Scientist: The target is the toxin CcdB: MPKFDVYRLQDGGGLVLDCQADLLSDFGTRFVVPLLSCGEAPKPVARLNPIFTIEGRDYVMLPQLAASIPSSELQLKVTSLRDHDLTVGNALDMLISGF

The starting minibinder is: SDDEEFEALFEAVQTISRLLMIYPDKLSIEELRRILEMLQRMLKELKKVDDKRSKAIRTVVRIAILSTKSLIKEKEKKQ

A model of the two together, with the target as the first chain:
């Protein structure tokens, strides 16, 4: 299950970004970060809350609202943010270490 | 105001999410079930409003629900 994949949660749910390393796929859960539509999310903090365009709409990544959810909930892949791996990594680093 | 209530809801879910991630062993199954019930009530109320703010908060509440359920199941296996 690849890191950086974006999933839509079932039953009209929003988007989540899988931030768990590929090596750690046997845990039965994934560390996910919500992606919220811009203008509806809390005010973004630079570097911590980067913005990505997904399906023609802008979404804010909110690492501070991360959760670990069952892998079985990640069924509806929308896209991948692997091309943004440094930006995603910097946001997670900012959350964990403040750099 | 509506902005203050919106920010309070995000802060509440953020606090719950951090508690579940940092201190999962400090929460009993009974405490986790109370958290789950509260989150489910929040989600139900948020579904009554069809605007962009409620949709944003629903995503955050839903992943907290899924995380809480997963932790309850894990603790039930250890009993």
């Amino acid at each position: 299950m690849p890191k950086f994949d974006v999933y839509r949660l079932q039953d009209g749910g929003g988007l989540v970004l899988d931030c768990q390393a590929d090596l750690l796929s046997d845990f039965g859960t994934r560390f996910v970060v919500p992606l919220l539509s811009c203008g509806e999310a809390p005010k973004p903090v630079a570097r911590l809350n980067p913005i990505f365009t997904i399906e023609g709409r802008d979404y804010v990544m909110l690492p501070q609202l991360a959760a670990s959810i069952p892998s079985s909930e990640l069924q509806l892949k929308v896209t991948s943010l692997r091309d943004h791996d440094l930006t995603v990594g910097n946001a997670l680093d900012m959350l964990i270490s403040g750099f | 105001s509506d902005d203050e209530e919106f920010e309070a809801l995000f802060e509440a879910v953020q606090t719950i999410s951090r508690l579940l991630m940092i201190y999962p062993d400090k929460l009993s199954i009974e405490e986790l079930r109370r958290i789950l019930e509260m989150l489910q009530r929040m989600l139900k109320e948020l579904k009554k409003v069809d605007d962009k703010r409620s949709k944003a908060i629903r995503t955050v509440v839903r992943i907290a629900i899924l995380s809480t359920k997963s932790l309850i199941k894990e603790k039930e296996k250890k009993q």

Colleague: Every structure and outcome here is a computed prediction, with no experimental confirmation.

Scientist: Is the binder's K52G+V60P variant predicted to bind worse than the starting design?

Colleague: No, it is predicted to bind better, and becomes the template for further substitutions. In binder helix 3, G52 largely gives up the lysine's contact with target E40, while P60 keeps valine's contacts with target P34 and L65 and adds L36. Binder S17 gains target L65, and binder F10 and T59 lose target L36. Proline's compact ring may suit this nonpolar patch, but either substitution could be responsible.

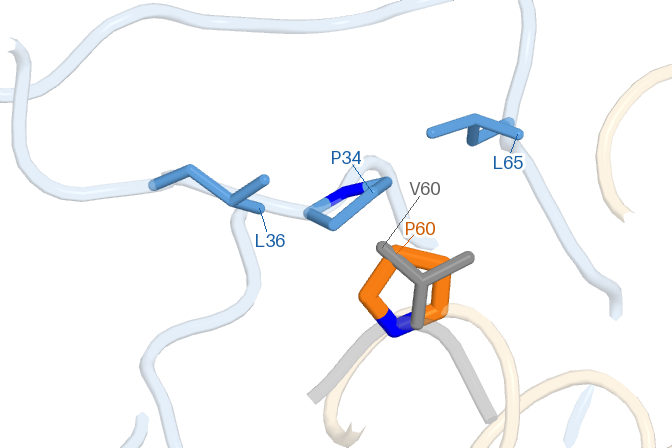
V60P beside target P34, L36 and L65, with the old side chain gray, the new one orange and target residues blue. These views use one predicted model apiece and draw its polar contacts as dashes; the discussion ignores those that don't recur across predictions.

Scientist: What happens if we go with V13E?

Colleague: Predicted binding gets weaker. V13, in binder helix 1, rests against target L65, which glutamate hardly reaches. A charged group is probably a poor partner for that leucine, so valine stays.

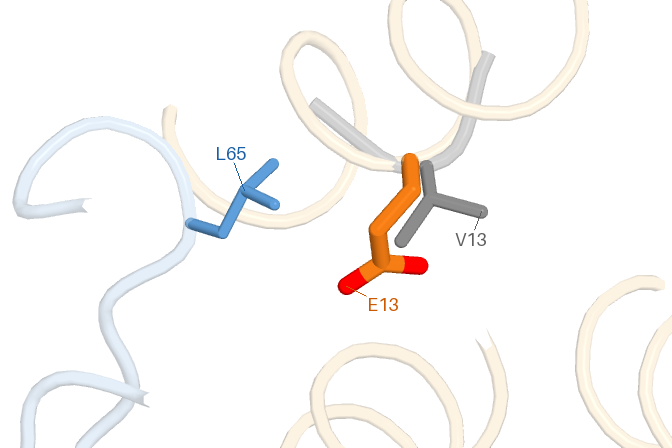
V13E beside target L65.

Scientist: Does I63V undermine what the template already does well?

Colleague: Yes, it undermines predicted binding. I63, in binder helix 3, contacts target V32, P34 and A67. Valine is one carbon smaller and retains only A67, suggesting that isoleucine's reach is needed to cover these nonpolar strand residues.

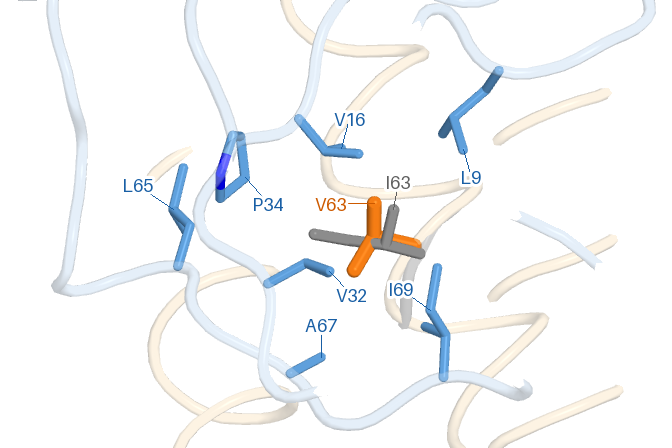
I63V near target V32, P34 and A67.

Scientist: True or false: compared with the template, Q14A+I63V changes predicted binding very little.

Colleague: False; predicted binding deteriorates. In binder helix 1, alanine loses most of Q14's contact with target Q64 and L65, and V63 again loses target V32 and P34. Since I63V is unfavorable alone, this doesn't show that Q14A costs anything.

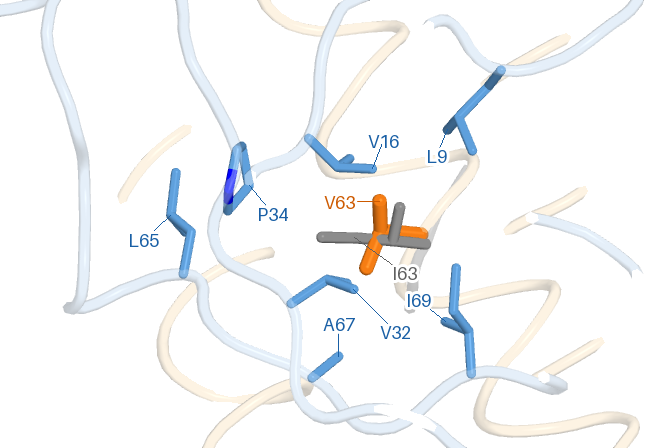
I63V, from Q14A+I63V, near target V32, P34 and A67.

Scientist: If L66I were made, would modelled binding suffer?

Colleague: Yes, it is predicted to suffer. Both side chains lie against target I69 and E73 from binder helix 3, so the contacts don't explain it. Isoleucine branches closer to the backbone, which may suit the helix less well. L66 stays.

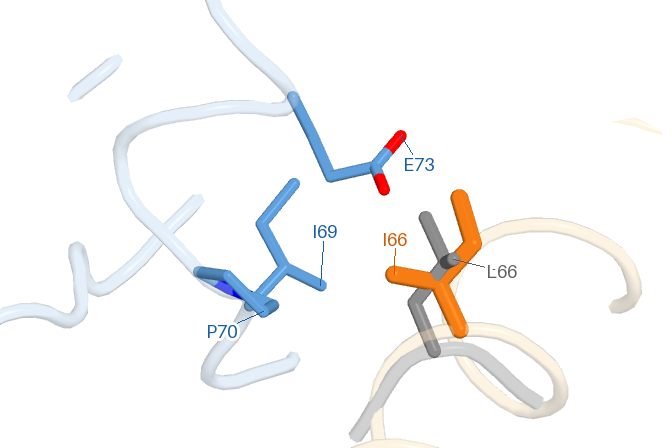
L66I beside target I69, P70 and E73.

Scientist: Is the F10Y+S67T design expected to bind worse than the template?

Colleague: Yes, it is predicted to be worse, and is set aside. In binder helix 1, Y10 keeps phenylalanine's contacts with target P42 and L65. In helix 3, T67 keeps serine's hydrogen bond to the backbone of target S68 and also presses against that residue. The contacts show no obvious fault, and this pair alone can't assign the blame.

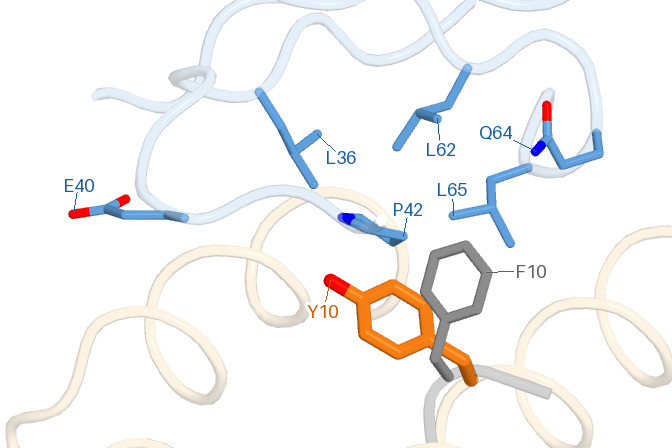
F10Y near target L36, P42 and L65.

Scientist: What happens with F6Y?

Colleague: Nothing really; predicted binding is roughly unchanged. F6, in binder helix 1, only grazes target E40, whereas tyrosine hydrogen-bonds to its backbone, and binder I63 gains target I69. The new bond may merely replace one with water. The template keeps F6.

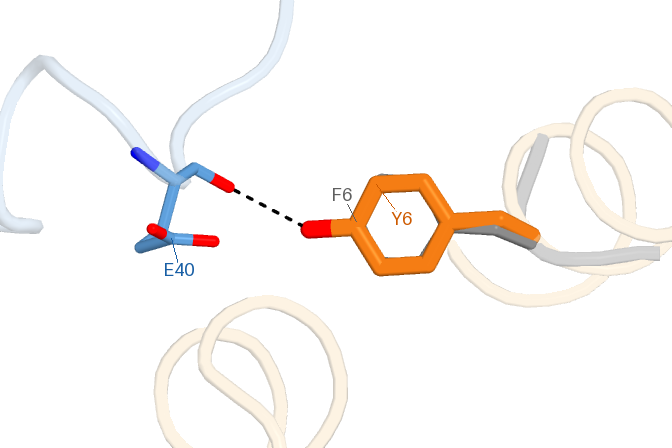
F6Y beside target E40.

Scientist: Does I22M undermine the template?

Colleague: No, it builds on it, with better predicted binding. Neither residue at this position in binder helix 1 makes a consistent target contact in this comparison, so the contacts leave the gain unexplained. M22 joins G52 and P60 in the template.

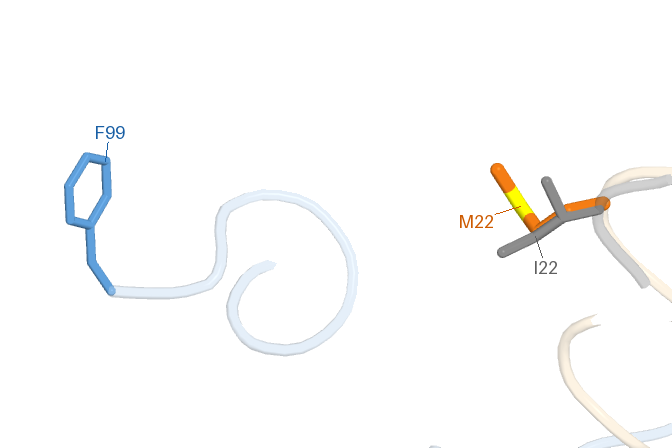
I22M near target F99.

Scientist: True or false: R53E+T59N makes little difference.

Colleague: False; predicted binding deteriorates sharply. Both sit in binder helix 3. N59 still touches target G14, but its hydrogen bond goes to the backbone of target L15 instead of G14. Binder P60 gains target L36, while binder I63 loses target V32. Binder residue 53 only brushes target E40 either way, though a glutamate could repel it. Either repulsion or a shifted fit might account for the loss.

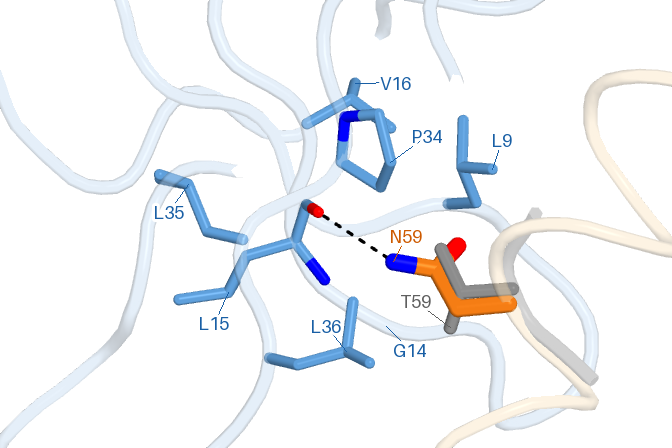
T59N near target G14, L15 and L36.

Scientist: If I63V were made now that M22 is present, would modelled binding suffer?

Colleague: Yes, the prediction is again weaker. Binder V63 keeps target A67 but loses V32 and P34, and binder P60 also parts from target P34. The shorter side chain seems to loosen the packing a helical turn away as well.

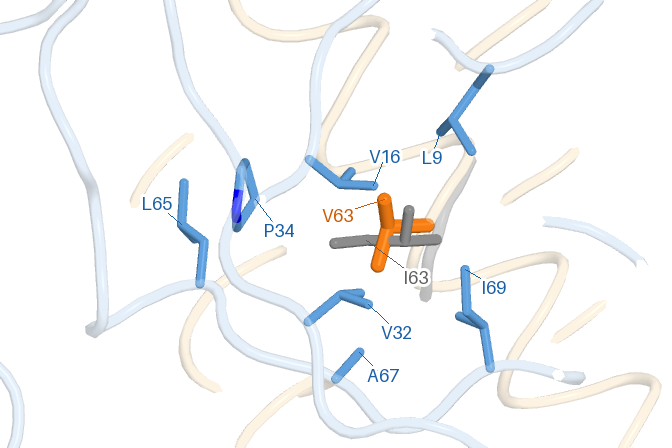
I63V beside target V32, P34 and A67.

Scientist: Is F10Y alone predicted to bind worse than the template?

Colleague: No, it is predicted to bind far better, and Y10 enters the template. Both rings contact target L36, P42 and L65, so no new partner explains the gain. Tyrosine preserves the aromatic packing, and its hydroxyl may suit the edge of this patch. This casts suspicion on S67T in the earlier pair, although the template has changed since.

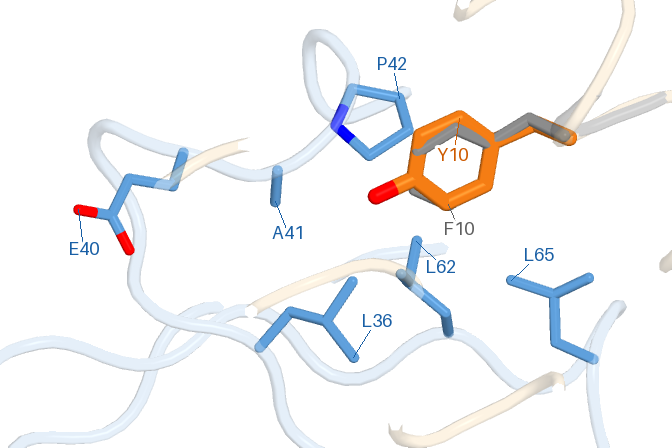
F10Y among target L36, P42 and L65.

Scientist: What happens if we go with I63V alongside Y10?

Colleague: Predicted binding gets much weaker. Binder V63 loses target V32 and P34, and binder P60 trades target P34 for L36. Binder R62 also picks up target G13, but these additions apparently can't replace the lost nonpolar packing.

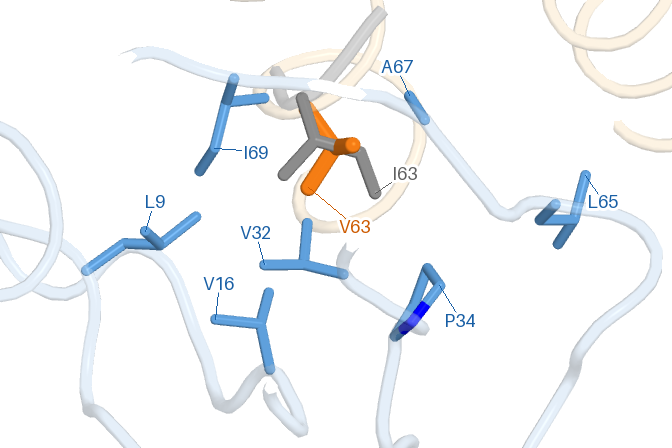
I63V with target V32, P34 and A67.

Scientist: Does E5K undermine what the template does well?

Colleague: No, it keeps pace in the predictions. Neither glutamate nor lysine, early in binder helix 1, holds a lasting contact with the target, which is probably why reversing the charge matters little. E5 stays.

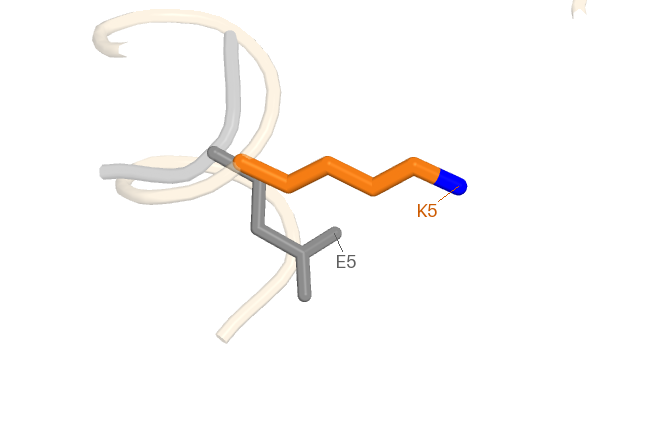
E5K, with no target residue close enough to be drawn.

Scientist: True or false: I63V+K73A changes predicted binding very little.

Colleague: False; predicted binding deteriorates greatly. Binder position 73, in helix 3, has no stable target contact as lysine or alanine. Binder V63 once more loses target V32 and P34, and binder P60 loses target P34. I63V alone causes a large drop on this template, so K73A needn't contribute.

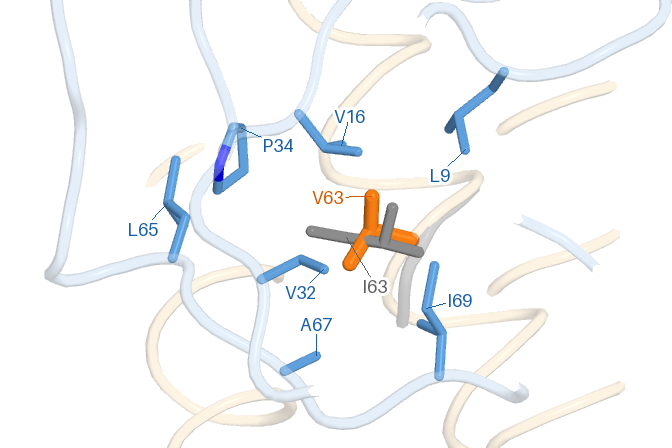
I63V, from I63V+K73A, near target V32, P34 and A67.

Scientist: If S67T were made by itself, would modelled binding suffer?

Colleague: Yes, it is predicted to suffer badly. Binder T67 retains the hydrogen bond to the backbone of target S68 and adds packing there, but binder I63 loses target V32. Threonine's extra methyl may crowd the close approach between helix and strand. Serine stays.

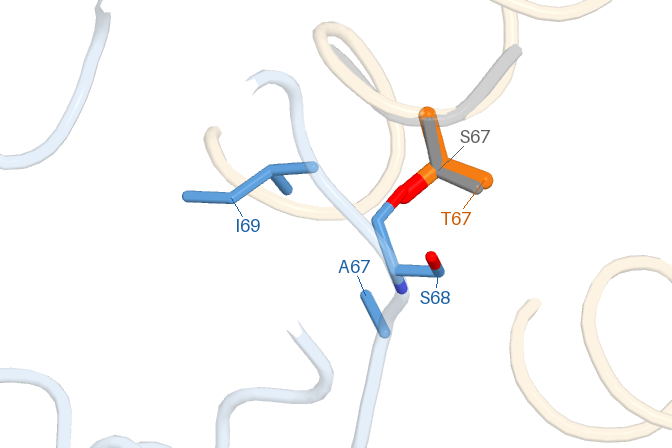
S67T beside target A67, S68 and I69.

Scientist: Is the Q14A+M38Y design expected to bind worse than the template?

Colleague: No, it is predicted to be about equivalent, and the template stands. Binder A14 scarcely reaches target Q64 and L65, which glutamine lies against, and binder S17 loses target L65. Position 38, in binder helix 2, has no persistent target contact either way. Q14's contacts look dispensable, unless M38Y compensates indirectly.

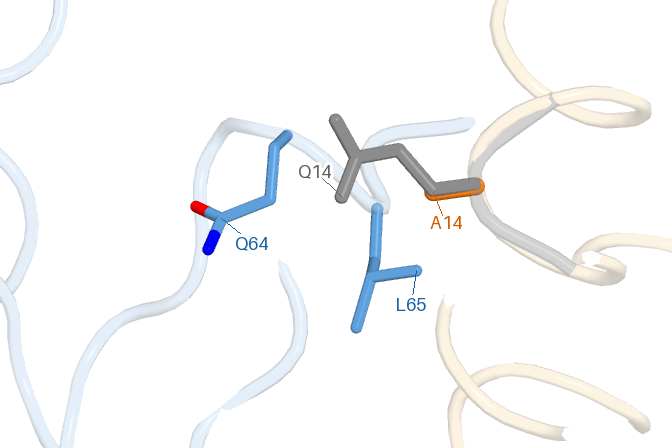
Q14A beside target Q64 and L65.

Scientist: What happens if we go with R18K?

Colleague: Predicted binding is roughly unchanged. R18, in binder helix 1, leans on target F99, and lysine lets that contact lapse, so it seems to contribute little. The template keeps arginine.

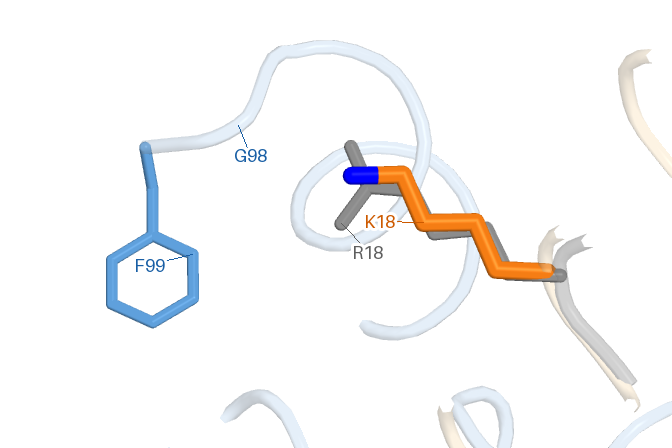
R18K near target G98 and F99.

Scientist: Does R53H+R62L undermine the template?

Colleague: Yes, predicted binding is weaker. In binder helix 3, H53 turns a glancing contact with target E40 into packing and a hydrogen bond to its backbone. Binder L62 touches target L9 but gives up arginine's hydrogen bond to the backbone of target Q10. Binder T59 gains a bond to the backbone of target G13. Arginine may better suit this loop, which carries the acidic target D11, but neither substitution is isolated.

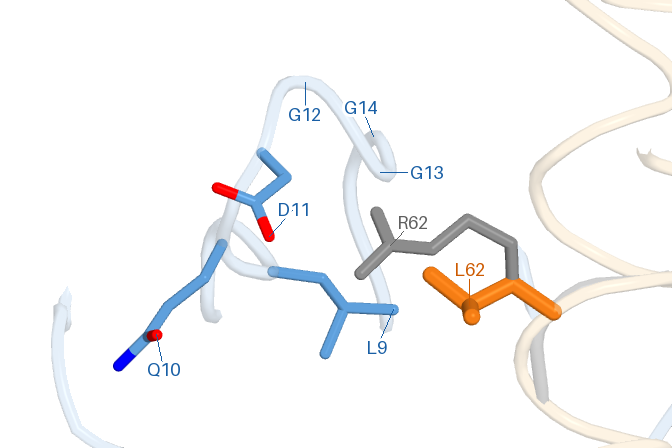
R62L beside target L9, Q10, D11 and G13.

Scientist: True or false: compared with the template, I63W changes little.

Colleague: False; predicted binding deteriorates severely. Binder I63 fits against target V32, P34 and A67, whereas the tryptophan design can't be placed reliably, so its contacts are unknown. The ring is plausibly too bulky for a space that valine underfills.

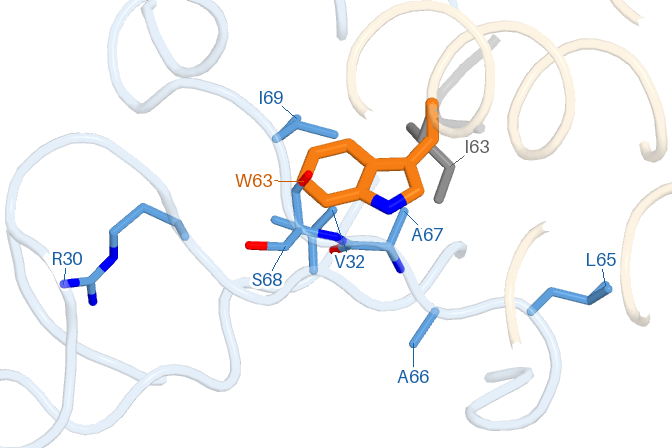
I63W laid onto the template's pose, near target V32, A67 and I69.

Scientist: Which design comes out best overall?

Colleague: The one carrying F10Y+I22M+K52G+V60P, which has a confidently modelled interface and is predicted to bind far better than the start: SDDEEFEALYEAVQTISRLLMMYPDKLSIEELRRILEMLQRMLKELKKVDDGRSKAIRTPVRIAILSTKSLIKEKEKKQ

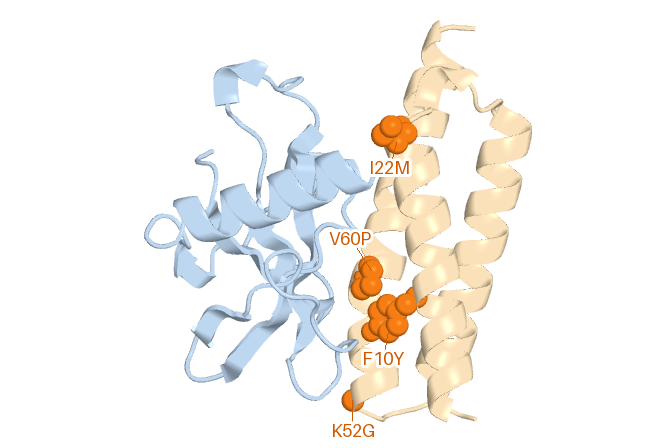
The whole final complex, with the target pale blue, the binder pale orange and side chains that differ from the start as orange spheres.

Scientist: So what does this target want from a binder?

Colleague: The predictions favor closely fitted nonpolar side chains over target V32, P34, L36, P42, L65 and A67. On binder helix 3, that means isoleucine at 63, flanked by leucine at 66 against target I69 and E73 and by proline at 60, whose benefit is seen only together with G52. On helix 1, they favor tyrosine at 10, nonpolar valine at 13 against target L65, and methionine at 22. M22 does touch target F99 in the final model, though that isn't established as the reason for its gain.

Around this patch, they favor polar side chains that bond to the target's backbone: a small serine at binder 67 for target S68 and, less certainly, arginine at binder 62 for target Q10. Binder positions 5, 6 and 18 tolerate the substitutions tried, as do 14 and 38 together.

They argue against shrinking or greatly enlarging binder residue 63, putting glutamate at 13, branching near the backbone at 66 or 67, and the pairs R53E+T59N and R53H+R62L. An added contact or hydrogen bond is no guarantee of better predicted binding, and preserving the fit around binder I63 is the most consistent guide.